# Editing a minibinder against a putative invertase inhibitor

The target is a putative invertase inhibitor from Prosopis.

Target sequence: MNLAESPQKQTQTSTMISALSLKAKSPSPPTSLEELVAKSIQITKANGTTIISTISNLLKDPEFSDYAKKCLKDCSDNYSDSLSDLDDALGAFRSRDFSSANIKISAAMNASATCEDRFKEGKEKSPLTGGKKVYFELNAMSLAFIKMHK

Starting binder: MDDDDDDDEINQEQSFELFKLVFEYYAHNGGSMSSDIRASFLSVFKRFLEVFENNPEVLLRFREYILEFSSSSGDDSSEDIEEIEDLVEEY

Modelled complex:
């Protein structure tokens, strides 16, 4: 009898900690709320870069109308500008200028809305709806973490 | 029509990456948080669930991650995580 009375707790706790460390593919777990803000902005930028790459591939598809291709090109520019806004936000946050950081992240959030509005104006179905929702929400989470700093 | 199948998987992975970072931070630091900060984190977790409320595969993935963590740390130090487990059960 292996005294199963306690090994389960010790083994599971050690295994869980090890599994979380091994499966956390992003940078090491944040040790401060400030580091959490920085990592959330960086993940948001990675998502924005993914969207730009998706747009580049979609522009190779001959099935899209000329109007939809124009929308995609405009969206690519909007998302690219938003990545610069996120860089500015991170710099502002590190300088403890939370007002400027909020303004820049809010501007980055608007890129997805502006992009989707252009598809609506032409009554075209946007191929980016899923990515737009995620990008918007990742930015909203960065704002929430900054607000915790007050 | 396959209008939802493009890079949604990559977008979901990036969202899940942030979810894991937030959850791990909360799990390690929740005991030292003020009640206001703790409530803000719970609101963030609710927002993650709402983003994917129409995507049961993603919701299951979040639930499975939380439950695997909780089952391995089933002592009193997991009280902070229990609040998130209760939240997940509502979805």
């Amino acid at each position: 009898m292996n005294l199963a009375e306690s090994p389960q707790k010790q083994t599971q706790t050690s295994t869980m900690i090890s599994a979380l460390s091994l499966k956390a593919k992003s940078p090491s777990p944040p040790t401060s709320l400030e580091e959490l803000v920085a990592k959330s902005i960086q993940i948001t930028k990675a998502n924005g870069t993914t969207i730009i790459s998706t747009i580049s591939n979609l522009l190779k598809d001959p099935e899209f109308s000329d109007y939809a291709k124009k929308c995609l090109k405009d969206c690519s520019d909007n998302y690219s500008d938003s990545l610069s806004d996120l860089d500015d936000a991170l710099g502002a946050f590190r300088s403890r200028d939370f007002s400027s950081a909020n303004i820049k992240i809010s501007a980055a959030m608007n890129a997805s809305a502006t992009c989707e509005d252009r598809f609506k104006e032409g009554k075209e179905k946007s191929p980016l709806t899923g990515g737009k929702k995620v990008y918007f929400e990742l930015n909203a989470m960065s704002l929430a973490f900054i607000k915790m700093h007050k | 029509m396959d209008d939802d199948d493009d890079d949604d998987e990559i977008n979901q992975e990036q969202s899940f990456e942030l979810f894991k970072l937030v959850f791990e931070y909360y799990a390690h630091n929740g005991g030292s948080m003020s009640s206001d900060i703790r409530a803000s984190f719970l609101s963030v977790f609710k927002r993650f669930l709402e983003v994917f409320e129409n995507n049961p595969e993603v919701l299951l993935r979040f639930r499975e991650y939380i439950l695997e963590f909780s089952s391995s740390s089933g002592d009193d130090s997991s009280e902070d995580i229990e609040e998130i487990e209760d939240l997940v059960e509502e979805y």

Every structure and binding outcome here comes from a computer prediction, and none has been measured.

Trial 1. Up, down or flat: where does binding go with M to F at position 1, L to Q at 18, Y to R at 25 and S to D at 40? Result: sharply down, in the prediction. In the starting binder, L18 rests against target S40, I43, L138 and M141, Y25 against target P30, S32, L33 and L36, and S40 against target M148. The variant cannot be placed reliably, so its contacts are unknown. Putting three polar or charged groups on largely greasy surfaces is the likely problem. The starting design remains the current lead.

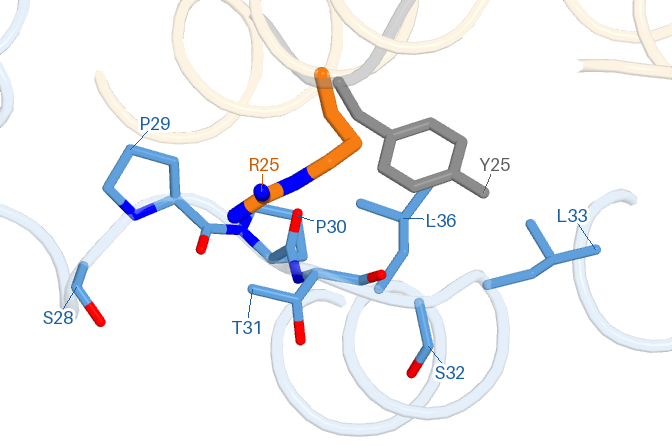
Y to R at position 25, overlaid on the earlier pose near target P30, S32, L33 and L36, with the old side chain gray, the new one orange and target residues blue. Only one of the repeated predictions is pictured each time, with dashes for its possible hydrogen bonds; the text counts only contacts that most of the models share.

Trial 2. Is it true that K to A at position 20 and F to E at 48 leave binding unaffected? Result: no, predicted binding drops. Binder position 20 goes from no lasting contact to grazing target L20. Binder E48 still meets target M141, as F48 does, but a carboxylate is probably a poorer partner for methionine than an aromatic ring is. Neither edit is kept.

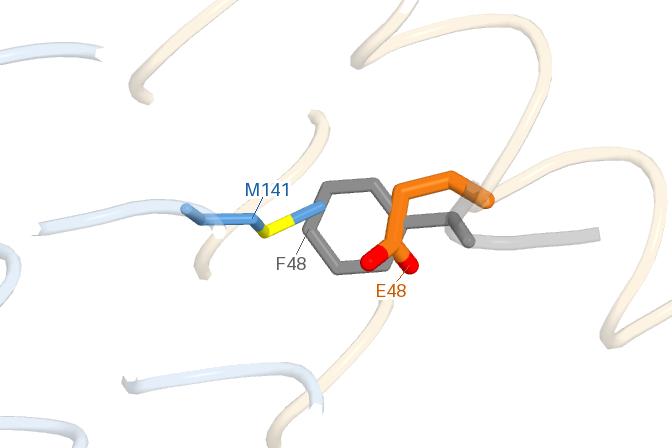
F to E at position 48, beside target M141.

Trial 3. Can I order I to V at position 10 and N to Q at 11 without worrying about losing binding? Result: yes, binding is predicted to improve. Binder V10 keeps the contact with target T50. The longer Q11 only brushes the target, giving up a hydrogen bond to target N47. The binder shifts, adding contacts from its Q14 to target A46 and its E50 to target K133, while losing others with target L138 and M148. The gain may come from this new seating, and both edits enter the current lead.

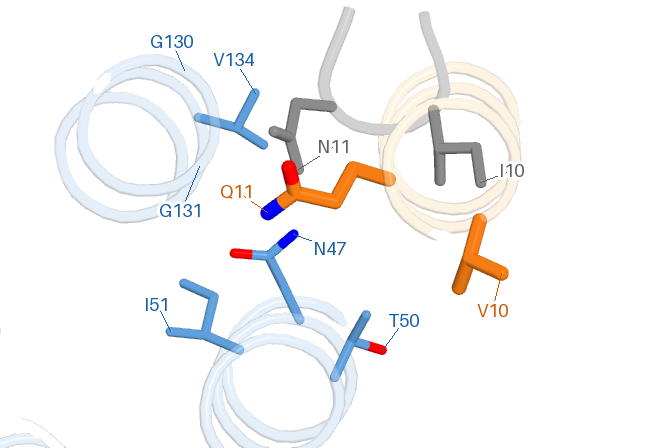
N to Q at position 11 and I to V at 10, near target N47, T50, I51 and V134.

Trial 4. Suppose F to L at position 52 and D to H at 76 are present: is this a poorer binder? Result: yes, it is modelled as a poorer one. Binder position 52 loses a faint touch on target V134, and 76 has no steady contact either way. The pose moves, bringing binder L18 onto target M141, but these contacts do not explain the decline. Both edits are dropped.

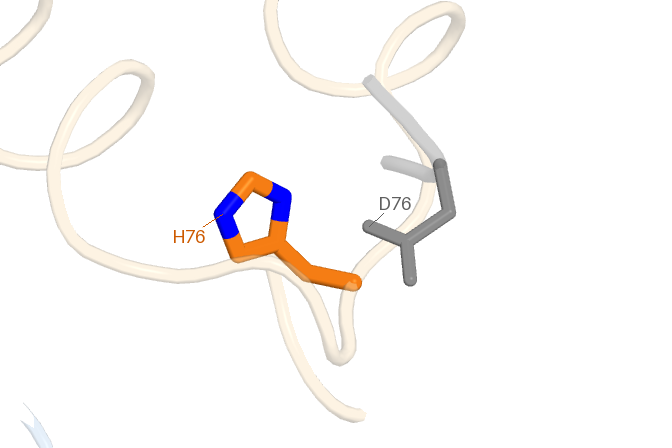
D to H at position 76, with the old binder overlaid on the new pose and no target residue close enough to draw.

Trial 5. Does binding go up, go down or stay flat with Q to M at position 11, L to V at 21, F to W at 48 and D to E at 76? Result: down, as computed. Binder M11 settles on target T50 and I51, V21 keeps target P30 and K39, and W48 reaches target L138 as well as M141. The pose also shifts, taking binder R47 off target A140 and M141, and binder E24 off target P29. The added hydrophobic packing may come at the expense of fit elsewhere. The current lead stands.

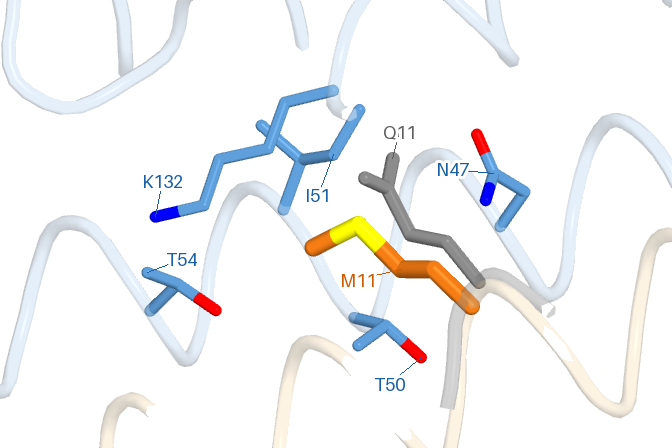
Q to M at position 11 near target N47, T50 and I51, with the old binder overlaid on the new pose.

Trial 6. Is binding unaffected by H to Y at position 28 and G to Y at 74? Result: yes, the prediction is essentially unchanged. Binder H28 only skims target P29, and neither new tyrosine finds a lasting partner. The pose shifts and binder E24 leaves target P29, apparently at little cost. The edits are not carried forward.

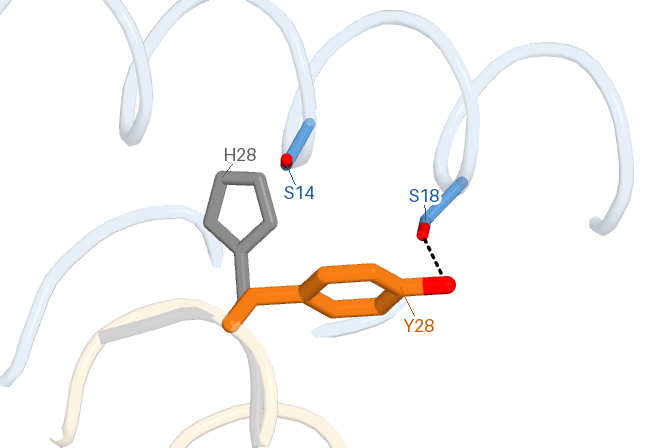
H to Y at position 28 near target S14 and S18, with the old binder overlaid on the new pose.

Trial 7. Can I make M to Y at position 1, A to Y at 27, F to W at 41 and S to W at 72 without losing binding? Result: no, binding is expected to drop. Of these, only W41 engages the target, meeting the same L33, L36, F145 and M148 as binder F41. Binder E24, V44 and R47 each lose a contact. The larger ring may disturb the surrounding fit, though the other edits could contribute. None is kept.

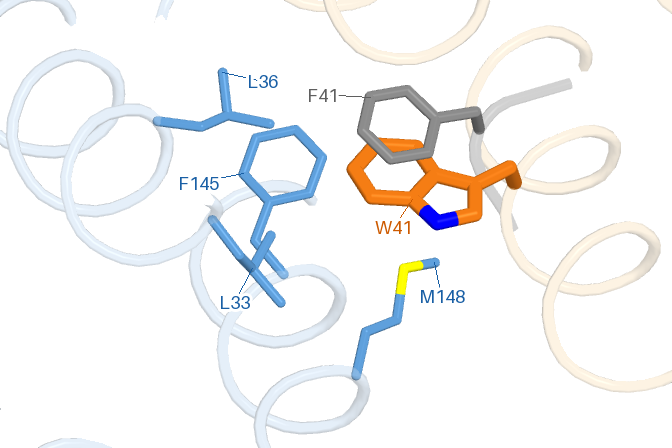
F to W at position 41, among target L33, L36, F145 and M148.

Trial 8. Suppose the binder carries M to F at position 1, V to W at 22 and F to Y at 41: does it bind less well? Result: yes, far less well in the prediction. Binder W22 adds target M141 to the valine's contact with target F145, but Y41 loses target L33 and L36. As the pose shifts, binder L21 and Y25 also leave target P30. Extra bulk at 22 and a hydroxyl at 41 plausibly disrupt a snug hydrophobic cluster. The current lead stays.

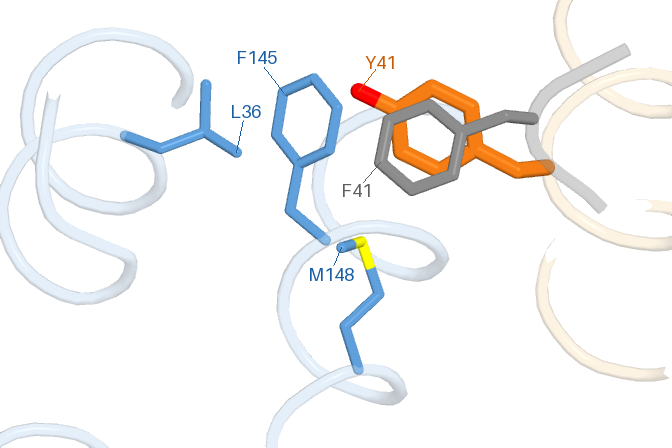
F to Y at position 41 near target L36, F145 and M148, with the old binder overlaid on the new pose.

Trial 9. Up, down or flat: what follows from Q to E at position 14, E to K at 17, R to L at 47 and D to E at 76? Result: predicted binding goes steeply down. In the current lead, Q14 hydrogen bonds to target N47, T50 and the A46 backbone, E17 lies against target I43, and R47 forms a salt bridge with target E137. No dependable pose emerges for the variant. Glutamate lacks glutamine's hydrogen bond donor and leucine cannot form a salt bridge, so two polar anchors probably fail together. The edits are discarded.

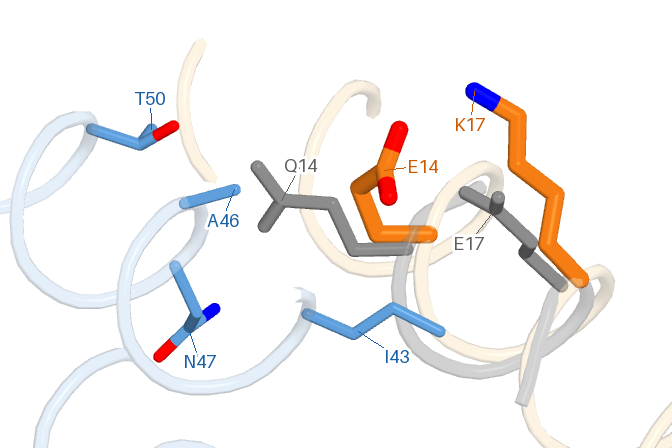
Q to E at position 14 and E to K at 17, overlaid on the earlier pose near target I43, A46, N47 and T50.

Trial 10. Is it true that D to E at position 4, K to Q at 20, E to Q at 24 and V to L at 51 make no difference to binding? Result: no, predicted binding rises. Binder L51 packs against target K133 in addition to V134 and E137. Binder Q20 picks up target S26, Q24 stays on target P29, and E4 has no steady partner. Elsewhere, binder Q11 gains a hydrogen bond to the target G131 backbone, while binder E50 loses its bond to target K133. Leucine's reach may help, though its effect is not isolated. All four edits join the current lead.

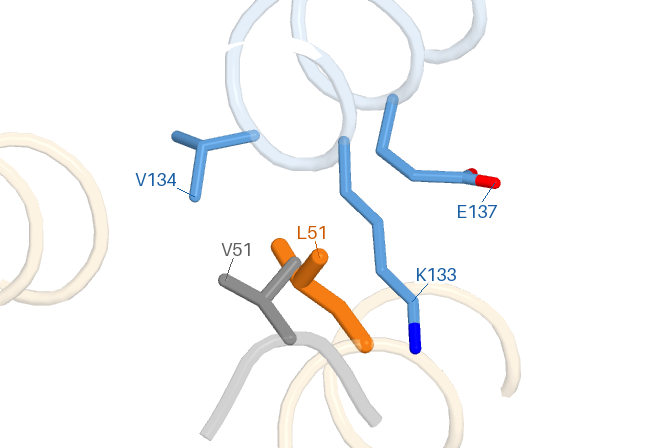
V to L at position 51, beside target K133, V134 and E137.

Trial 11. Can I order L to I at position 51 and Y to Q at 65 and count on keeping binding? Result: no, modelled binding falls. Binder I51 retains target E137 but lets go of target K133 and V134, and the shifted pose breaks the bond from binder Q11 to target G131. Position 65 has no steady target contact in either form. Isoleucine branches closer to the backbone than leucine and probably covers this patch less well. Neither edit stays.

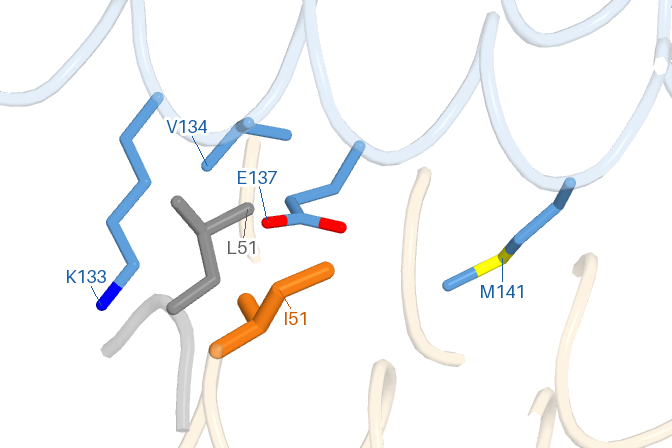
L to I at position 51, with target K133, V134, E137 and M141.

Trial 12. Suppose D to L at position 7, D to L at 8 and S to V at 40 are present: is the binder poorer? Result: no, it is predicted to be better. Binder L7 trades a hydrogen bond to target T54 for packing across target T50, I51 and T54. Position 8, previously free, now meets target G130, and V40 covers target A144 as well as M148. Binder D3 and E4 also reach target L58 and P127, respectively, and binder Q11 hydrogen bonds to target N47. Nonpolar side chains seem to suit these uncharged patches, and all three edits enter the current lead.

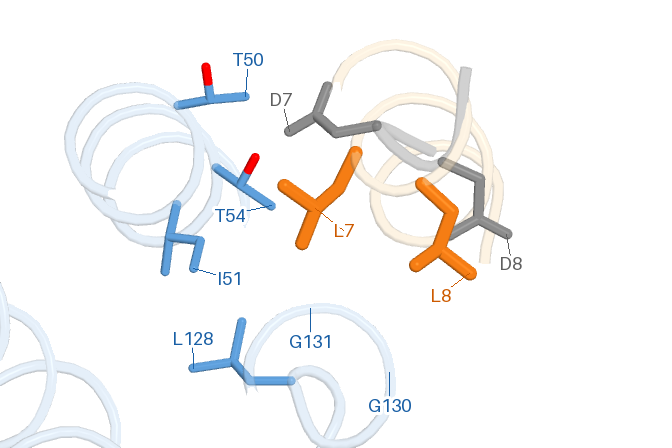
D to L at positions 7 and 8, near target T50, I51, T54 and G130.

Trial 13. Is binding up, down or flat after S to E at position 15, V to L at 22 and L to V at 51? Result: down by a large margin, as computed. Binder V51 loses target K133 and V134, much as isoleucine does. E15 puts a charge against hydrophobic target V134, which serine only grazes, and L22 reaches target L36 in addition to F145. Lost reach, an awkward charge and crowding could each contribute. The current lead is unchanged.

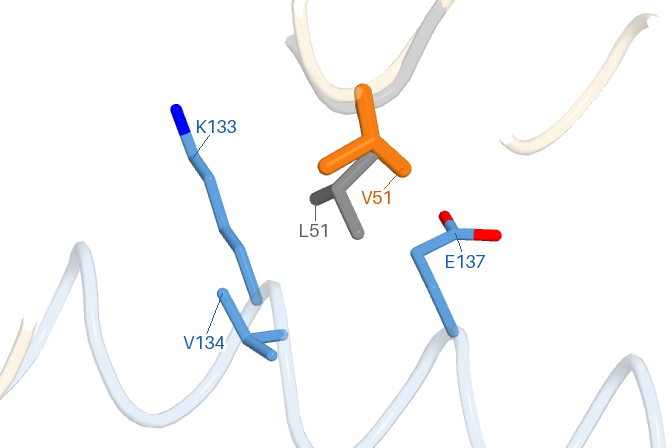
L to V at position 51, beside target K133, V134 and E137.

Trial 14. Do D to I at position 3, V to E at 10 and V to T at 22 leave binding unaffected? Result: yes, predicted binding is about level. Binder I3 adds target N57 to the existing contact with target L58, and E10 stays on target T50. T22 loosens the contact with target F145, but threonine is close to valine in size and shape, which may be why it is tolerated. The edits are not adopted.

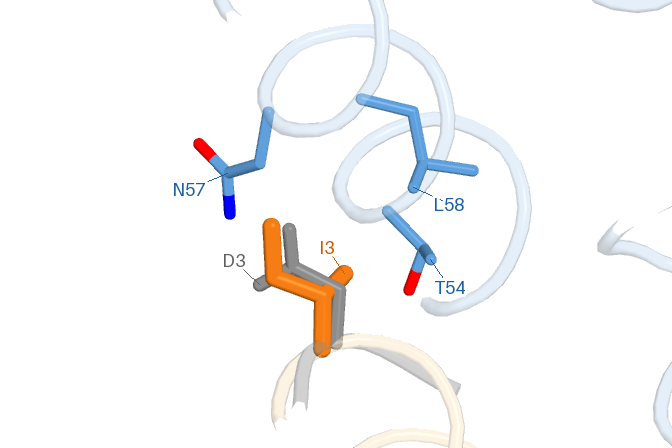
D to I at position 3, near target T54, N57 and L58.

Trial 15. Can I make V to E at position 10, S to A at 15 and Y to F at 65 without giving up binding? Result: yes, binding is expected to hold steady. Binder E10 again rests on target T50, A15 gives up faint contacts with target V134 and L138, and F65 just reaches target S26. Such marginal changes appear to count for little, and the current lead stays.

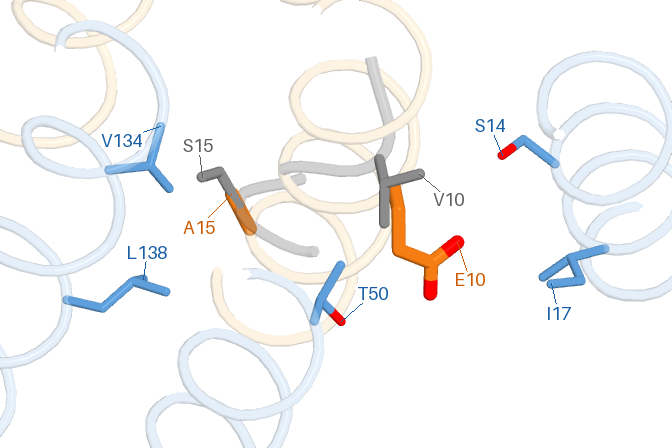
V to E at position 10 and S to A at 15, with target residues including T50, V134 and L138.

Trial 16. Suppose we make L to I at position 8, Y to K at 25 and F to V at 48: is this a poorer binder? Result: yes, a poorer one by prediction. Binder I8 loses target G130. K25 still lies along target P30, S32, L33 and L36, and V48 still meets target M141. Although those partners are unchanged, a charged chain and a small branched one probably cover them less fully than aromatic rings do. All three edits are set aside.

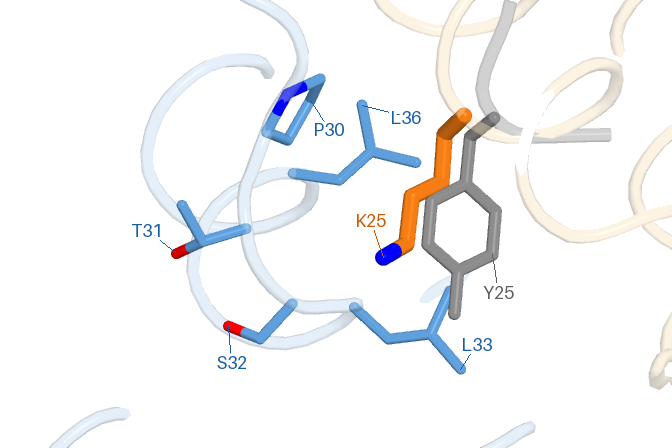
Y to K at position 25, beside target P30, S32, L33 and L36.

Trial 17. Is it true that D to I at position 3 and V to E at 10 leave binding as it is? Result: yes, computed binding is essentially the same. Binder I3 again adds target N57, and E10 keeps target T50. This is trial 14 without the threonine at 22, so the matching outcome suggests that edit is close to neutral. The current lead is retained.

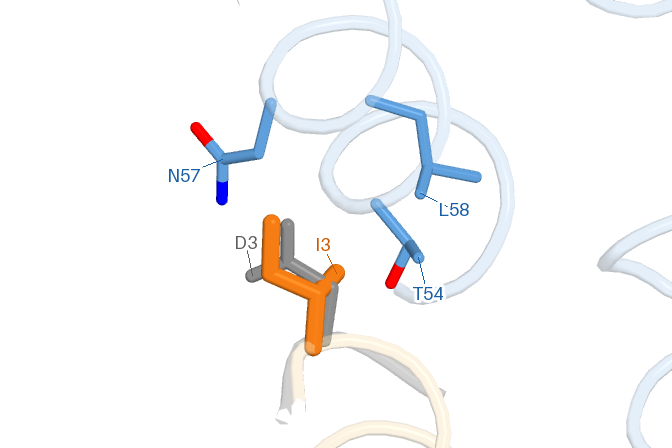
D to I at position 3, with target T54, N57 and L58.

Trial 18. Can I order D to I at position 3 and S to A at 15 without worrying about binding? Result: yes, it is predicted to hold. Binder I3 spans target N57 and L58, where aspartate meets only the latter, and A15 loses serine's light contacts. Neither change seems to matter much, and neither is kept.

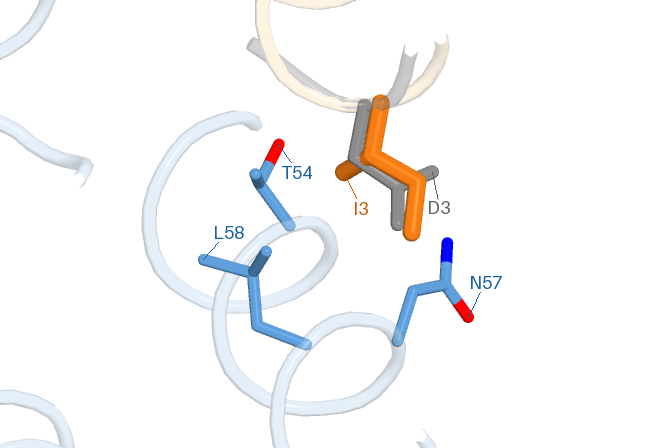
D to I at position 3, alongside target T54, N57 and L58.

The best design overall comes from trial 12 and is predicted to bind far better than the start. It combines the edits of trials 3, 10 and 12.

Final binder: MDDEDDLLEVQQEQSFELFQLVFQYYAHNGGSMSSDIRAVFLSVFKRFLELFENNPEVLLRFREYILEFSSSSGDDSSEDIEEIEDLVEEY

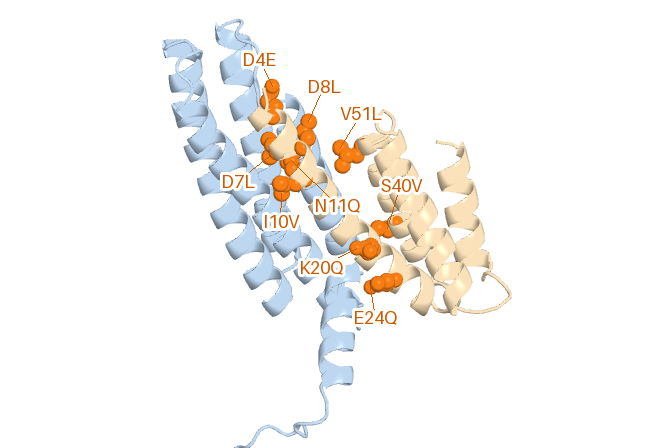
The whole final complex, with the target pale blue, the binder pale orange and side chains that differ from the start as orange spheres.

So what does this target want? The predictions favor a broad hydrophobic face on the binder's first two helices. Three binder aromatics are central: Y25 on target P30, L33 and L36, F41 on target L33, L36 and F145, and F48 on target M141. Binder L18, L21 and V44 fill in around them, along with a small side chain, valine or threonine, at 22. The favored design extends that face with L7 on target T50, I51 and T54, L8 on target G130, V40 on target A144 and M148, and L51 across target K133, V134 and E137.

The predictions also favor a few matched polar groups: glutamines at binder positions 11 and 14 to hydrogen bond around target N47, and arginine at 47 to pair with target E137. Binder positions 3 and 10 accept either acidic or aliphatic side chains.

Because the edits come in groups, the warnings are inferences. The predictions argue against polar or charged replacements at binder positions 18, 25, 40 and 48, larger side chains at 22 and 41, resizing the phenylalanine at 48, swapping leucine for valine or isoleucine at 51, and removing the polar anchors at 14 and 47. An added contact appears to help only when the rest of the interface still fits.